# Tuning a minibinder against a bacterial DUF2252 protein

This site on a bacterial DUF2252 domain-containing protein posed a mixed chemical problem. Much of it was loop, with prolines and aromatic rings lying among charged side chains and exposed backbone. A binder had to cover the nonpolar surface without stranding polar groups away from water.

Target sequence: MGSITASVKRYEVWLEEQLGRQLVQADLDRKHRRMEESDFLFLRATCFRWAETAHELCPGLMGAPRVVSVGDAHIGNFGLWRDAEGRLIWGVNDFDEAAETPYALDLVRLAASALLARGRDRSVALDEISAAILGGYVEGLRAPAAFVLERRHLWLRDLVLASDEERERFWSALEQLPHASAPRAYREVLAAAMPDSDLAVVTVRRVAGLGSLGRPRWVGLADWHGGPVAREAKPLLPSAWSLIQGGDRKMRFAEIAFSKYRIADPWLKPRKGIVVRRLAPNSRKLDFPALADPGLMRRLLTAMGAELANLHSARRSRARAIAEDLEARKPAWLRDAAGRVAEATRQDRVAWRARR

Starting minibinder: GMEEDVDNALAAAKTINDHPLYEEANRLLRKARRAARKYDRTGDEKYAREALRLLLEAFALMESSNTPHVHVLSMRTYAILEIYFPDHLEQ

The predicted pose of the binder on its target:
């Protein structure tokens, strides 16, 4: 594998080519500092490294059935939205890295992310992490079903729903941001996404996420019927997986975001180089070490595995092909691959910190 | 094939409240599904062109709506266009 520093340079050169003046260097500098802080943050920041090294770390998985994958699956990519009926939905809610890959790669990255996120907490071992994810995935292939947090999933709602205090902090943080003029294309899509075309929309630049740091995020704010509404717009760029696969411009974001077994977010619109979405304080940030409950961790990981199956099962022939492939694999295949990816991530972070 | 992808979009439309805009979009998508079936069976490009025309018409009809359910159907239709007819989305 080439050096992590070289990988970061190549990716950021590409990113600058995509964004030009829109590139936010201060956010890249922040990303570089966050990459030093923990192995989990390092994994989150470096999907491009995963894309370029997966064939070396997971050679036996590269021939597995291919699906439209999340591409950047990890425990931090699950969150909440509301559907067209206003119901609270949990699942994967970031498809910036969506691409056609072997199905197994999403599972490996998810398991590795969980291992790295637990840190010093050994209450859930890697084989238990892997078994929980794979068990949920296998069951989800058999019976794909979205997570509607009303009756069967109240435990999950209680775990992930933002508190009143977190909601207040969300709005206060946005309201405190300095007003700034967004580029015309962003102003137009933010205004079009509002519930009323006559709203006076104020734009602010938001710093959020980790892997996407360096890309601008514009938020439109307005007051509507006595309460705030917000929309967020960000660039829609090719997946890092496309860079490895020869730069194919085929976007997979819309395909996976609106796939059969995912309940769609009706305000999500990924087209014409911009992703716009409703921005609302639905989710709390998940902190794996703070869960302090190995049973709850395993239950959550099982749900995450099932959600990946929802996404991968959009076509029935793919679900059957995956099930057949899983039957042929060694029992420990996921544990072993996730362990290799986690160790490679740790080694890359050591090298990254030593680059100075 | 294309027929299955259009059929999946129509299934989502069936779960949405009837609205005049949905009724016309559903009509167009059902016609597109029939053309897609013929294309999947024969490989004859005239049926792909018919499906494309119908999908574009349905998408154009839905694109201007502010209704959340229409946005979902619109994006499902867009995803099919992106998969099978990416060169026709450069407008």
């Amino acid at each position: 594998m080439g050096s992590i520093t070289a990988s970061v340079k190549r990716y950021e050169v590409w990113l600058e080519e995509q964004l030009g003046r829109q590139l936010v260097q201060a956010d890249l500098d922040r990303k570089h500092r966050r990459m030093e802080e923990s192995d989990f943050l390092f994994l989150r920041a470096t999907c491009f490294r995963w894309a370029e090294t997966a064939h070396e770390l997971c050679p036996g998985l590269m021939g597995a059935p291919r699906v439209v994958s999340v591409g950047d699956a990890h425990i931090g990519n699950f969150g909440l939205w509301r559907d067209a009926e206003g119901r609270l939905i949990w699942g994967v809610n970031d498809f910036d890295e969506a691409a056609e890959t072997p199905y197994a790669l999403d599972l490996v990255r998810l398991a590795a992310s969980a291992l790295l996120a637990r840190g010093r907490d050994r209450s859930v071992a890697l084989d238990e992490i892997s078994a929980a994810i794979l068990g949920g995935y296998v069951e989800g292939l058999r019976a794909p079903a979205a997570f509607v947090l009303e009756r069967r999933h109240l435990w999950l709602r209680d775990l992930v729903l933002a508190s009143d205090e977190e909601r207040e902090r969300f709005w206060s943080a946005l309201e405190q941001l300095p007003h700034a003029s967004a580029p015309r294309a962003y102003r137009e899509v933010l205004a079009a996404a509002m519930p009323d075309s006559d709203l006076a929309v104020v734009t602010v630049r938001r710093v959020a996420g980790l892997g996407s740091l360096g890309r601008p995020r514009w938020v439109g704010l307005a007051d509507w019927h006595g309460g705030p509404v917000a929309r967020e717009a960000k660039p829609l760029l090719p997946s890092a997986w496309s860079l490895i696969q020869g730069g194919d411009r085929k976007m997979r974001f819309a395909e996976i975001a609106f796939s059969k077994y995912r309940i769609a977010d009706p305000w999500l619109k990924p087209r014409k180089g911009i992703v716009v979405r409703r921005l609302a304080p639905n989710s709390r940030k998940l902190d794996f070490p703070a869960l302090a409950d190995p049973g709850l961790m395993r239950r959550l990981l099982t749900a995450m595995g099932a959600e990946l199956a929802n996404l991968h099962s959009a076509r029935r022939s793919r679900a059957r092909a995956i099930a057949e492939d899983l039957e042929a694999r060694k029992p420990a295949w996921l544990r072993d691959a996730a362990g290799r990816v986690a160790e490679a991530t740790r080694q890359d972070r050591v090298a990254w910190r030593a680059r100075r | 094939g294309m027929e299955e992808d259009v059929d999946n979009a129509l299934a989502a439309a069936k779960t949405i409240n009837d609205h005049p805009l949905y009724e016309e979009a559903n009509r167009l998508l059902r016609k597109a599904r029939r053309a897609a079936r013929k294309y999947d069976r024969t490989g004859d490009e005239k049926y792909a062109r018919e499906a494309l025309r119908l999908l574009l018409e349905a998408f154009a009809l839905m694109e201007s709506s502010n209704t959340p359910h229409v946005h979902v159907l619109s994006m499902r239709t867009y995803a099919i266009l992106e998969i099978y007819f990416p060169d026709h989305l450069e407008q």

Every structure and every shift in binding described here came from computation, and none from measurement.

In the starting model, helix 4 of the 91-residue binder supplied most of the interface. Its P68, V72 and M75 covered a patch formed by target A84, F258, A264, P266 and P270. Binder D5, in helix 1, and E63, in helix 3, formed salt bridges with target R315 and R271, respectively. Each step altered the best design so far, called the template, and was compared with it.

## Step 1: E63K and Y84E

Combining E63K in helix 3 with Y84E in helix 4 gave a poorer predicted binder, and the template stayed. Binder E63 had paired with target R271, while Y84 had grazed target R315. The variant could not be placed reliably, so its contacts were unknown. A lysine facing an arginine may have been repelled, but neither change could be blamed separately.

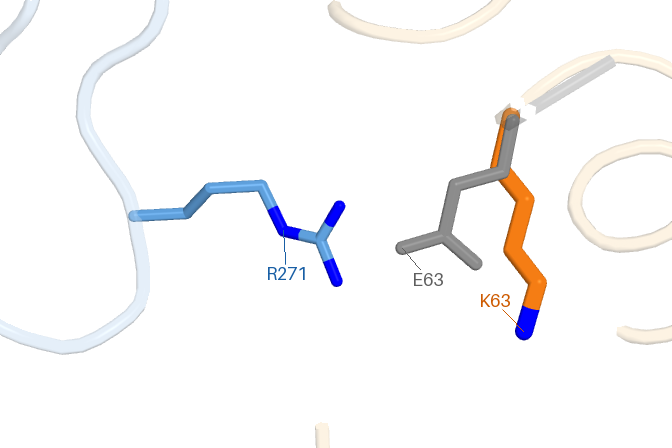
E63K beside target R271, with the old side chain in gray, the new one in orange and the target in blue. Here and below, any dashes link polar atoms that lie close in one sampled model; the text counts only contacts that most of the models share.

## Step 2: N66K

N66K, in the loop before helix 4, left the design about level by the score and was not kept. The asparagine had no consistent partner, whereas the lysine hydrogen-bonded to the backbone of target A192 and M194. Binder H71 also gained a hydrogen bond to the backbone of target L268. The cost of taking these polar groups out of water may have offset the new bonds.

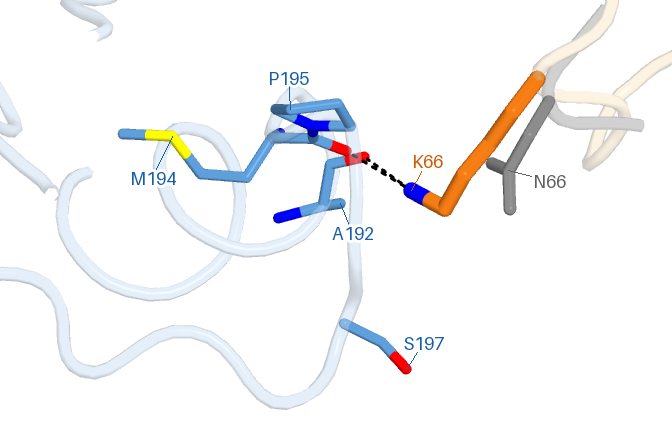
N66K with target A192, M194, P195 and S197.

## Step 3: Y84Q

On its own, Y84Q in helix 4 was inferior by the score and was dropped. The tyrosine had only brushed target R315, yet without it the complex again had no dependable model. So light a contact did not explain the loss. Since both glutamate and glutamine here accompanied poorer results, the ring may have supported the binder's own structure.

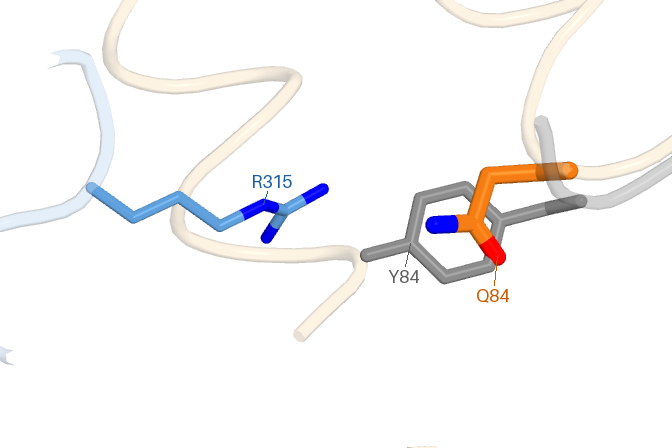
Y84Q near target R315.

## Step 4: H71M

H71M, in helix 4, produced a far better predicted binder, which became the template. Histidine had made only glancing contact with target P266, but methionine settled against both P266 and W267. Binder M75 also gained contact with target K269, while binder E82 eased away from target M251. A flexible, nonpolar side chain probably fitted the proline and tryptophan rings better than polar histidine did.

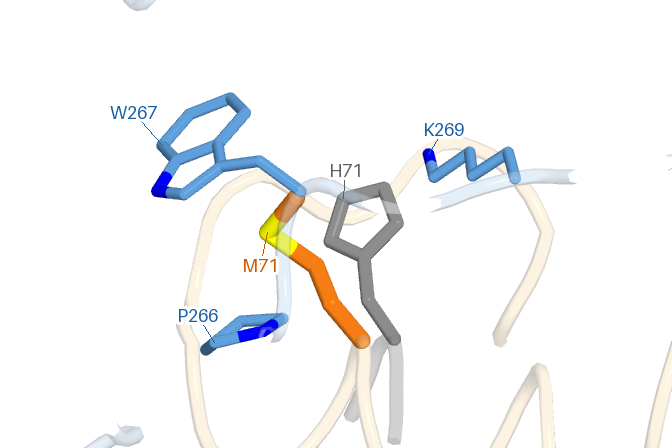
H71M with target P266, W267 and K269.

## Step 5: V72L

The neighbouring change, V72L, made a poorer predicted binder, so valine stayed. Both side chains lay against target A264 and P266. The variant even added contacts, from binder N66 to target W267 and from binder E82 to target M251 and A254, so the contacts did not account for the decline. The longer leucine may have crowded a space that valine already filled.

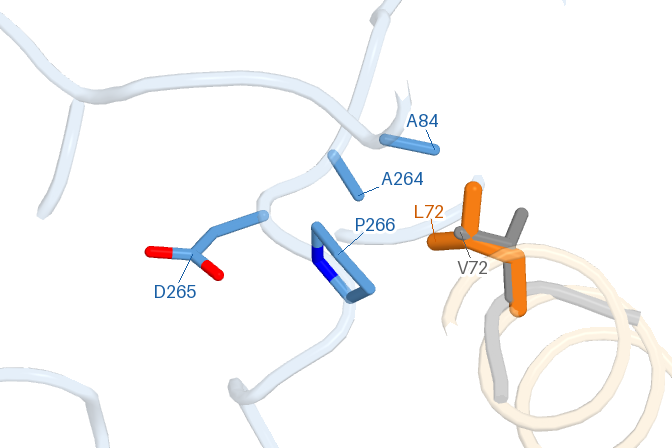
V72L among target A84, A264, D265 and P266.

## Step 6: E82V

With E82V, late in helix 4, the design was neither superior nor inferior by the score, and the template was retained. Glutamate had skimmed target K250, M251, A254 and E255, while valine skimmed only M251. Such loose contacts apparently contributed little.

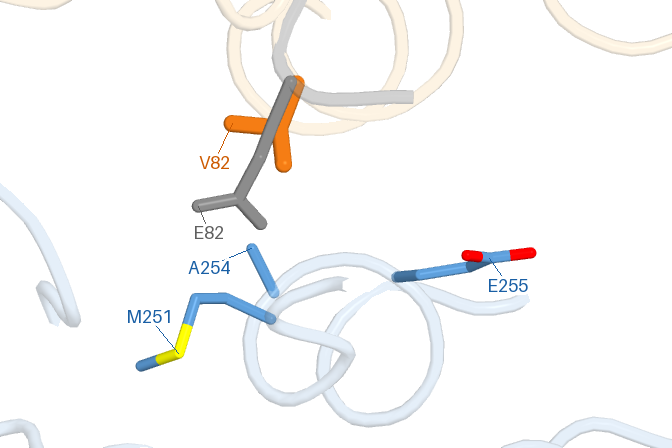
E82V near target M251, A254 and E255.

## Step 7: N8D

N8D in helix 1 yielded a comparable predicted binder and was not carried forward. Aspartate kept the asparagine's contact with target K260 and added a salt bridge to it. Binder E82 also engaged target M251, R252 and the backbone of A254. Water competes strongly for surface charges, which may be why the new pair brought no clear benefit.

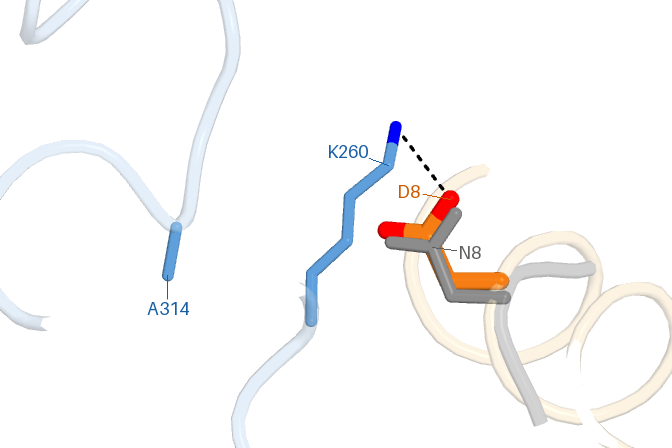
N8D with target K260 and A314.

## Step 8: E90P

E90P, in the binder's C-terminal tail, was superior by the score and entered the template. Glutamate had held no lasting contact, and proline only lightly touched target R271 and K272. Elsewhere, binder E4 gained a salt bridge with target R315, and binder Y78 and E82 met target P270 and M251, respectively. Proline restricts the backbone, so it may have helped indirectly by steadying the tail.

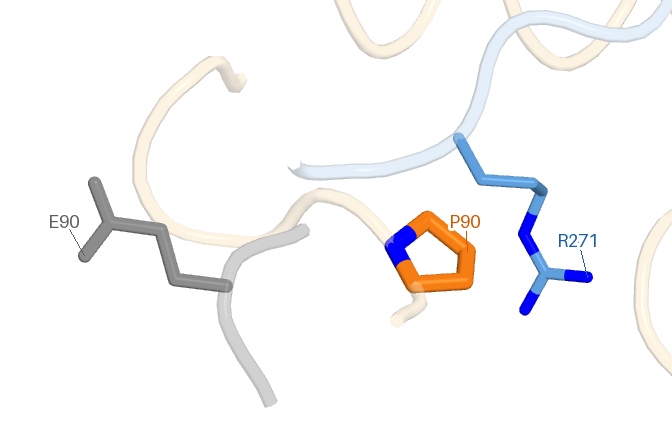
E90P near target R271, with the old binder laid onto the new pose.

## Step 9: D5V and I83V

A poorer predicted binder resulted from D5V in helix 1 together with I83V in helix 4, and both were discarded. Binder position 5 traded its salt bridge with target R315 for a faint touch. Binder V83 still rested on target E255 but lacked the isoleucine's backbone hydrogen bond to target K250.

Binder E4, R76 and Y78 also lost contacts with target R315, R262 and A254, respectively. Losing the charge pairing at R315 was a plausible cause, though neither change was tested alone.

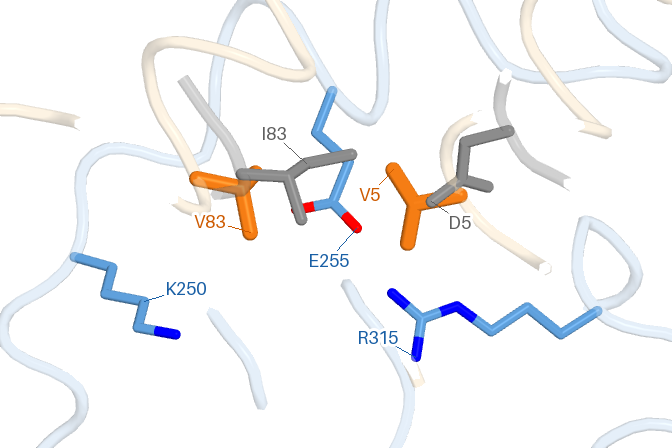
I83V and D5V with target K250, E255 and R315.

## Step 10: N17K and N66K

The loop changes N17K and N66K together gave a far better predicted binder, and both joined the template. Binder position 17 had no persistent target contact before or after. Binder N66 had by now formed a hydrogen bond to the backbone of target P195. Lysine instead bonded to the backbone of target A192 and M194 and lay against W267. Binder R76 lost contacts with target F258 and R262.

N66K had made little difference in step 2, where it lacked the tryptophan contact. The altered template may have seated it better, but N17K could also have contributed, so the gain belonged to the pair.

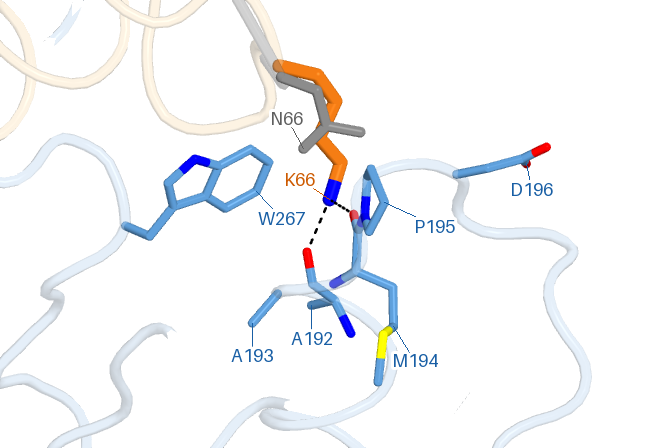
N66K with target A192, A193, M194, P195, D196 and W267.

## Step 11: M71L

By the score, M71L in helix 4 roughly tied with the template, and methionine remained. Leucine covered the same target residues, P266 and W267. Binder K66 lost its contact with that tryptophan, while binder E63 gained a backbone hydrogen bond to target K269. The patch seemed to accept either nonpolar side chain.

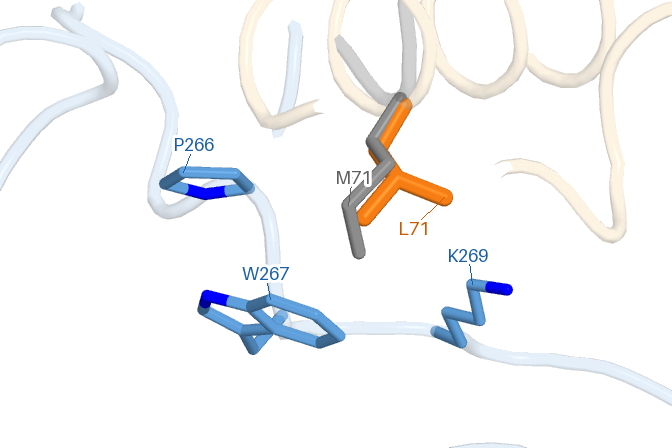
M71L with target P266, W267 and K269.

## Step 12: I83Y

I83Y, near the end of helix 4, proved inferior by the score and was set aside. Isoleucine had leaned on target E255 and made a backbone hydrogen bond to K250. Tyrosine gave these up and lay against target K250 and R252. A like-charge approach between binder E82 and target E255 also disappeared, but the bulky ring probably disturbed the local fit enough to outweigh that relief.

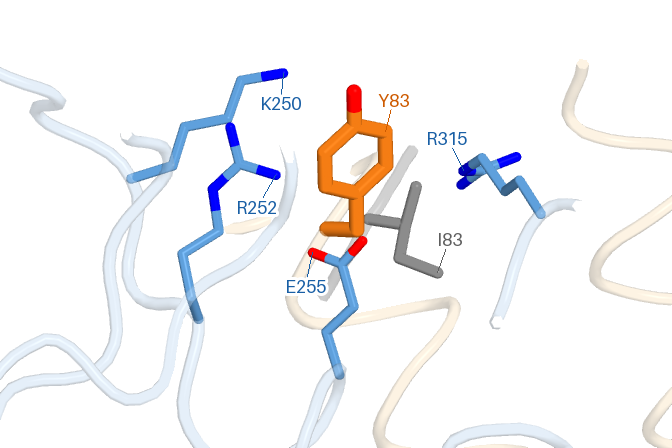
I83Y among target K250, R252, E255 and R315.

## Step 13: K66M

The loop change K66M made a poorer predicted binder, so lysine was kept. Methionine preserved the contact with target W267 but lost the hydrogen bonds to the backbone of target A192 and M194. This suggested that, in this template, lysine's charged tip mattered beyond the packing of its hydrocarbon stem.

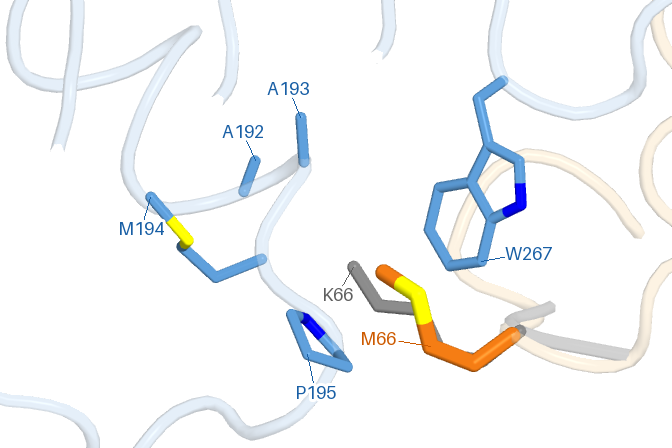
K66M with target A192, A193, M194, P195 and W267.

## The design with N17K, N66K, H71M and E90P

The best design came from step 10. It was a far better predicted binder than the start, and its interface was modelled with confidence.

Final sequence: GMEEDVDNALAAAKTIKDHPLYEEANRLLRKARRAARKYDRTGDEKYAREALRLLLEAFALMESSKTPHVMVLSMRTYAILEIYFPDHLPQ

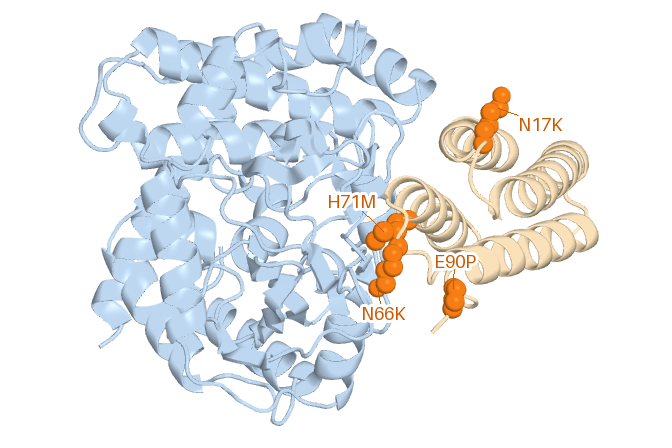
The whole final complex, with the target pale blue, the binder pale orange and the side chains changed by N17K, N66K, H71M and E90P as orange spheres.

## What this target wanted

The predictions favored a nonpolar centre on binder helix 4: methionine or leucine at 71 against target P266 and W267, and compact valine at 72, alongside the unvaried P68 and M75. Beside it, they favored lysine at 66, reaching both the target backbone and W267, although its gain appeared only in a later template and together with K17. Proline was preferred to glutamate at binder position 90.

At the edges, the predictions favored keeping binder I83 and Y84. Acidic D5 and E63, opposite target R315 and R271, also looked worth preserving, though each was changed only as part of a pair. The substitutions to avoid in the binder were bulkier residues at 72 or 83, glutamine in place of the ring at 84, and a purely nonpolar side chain at 66.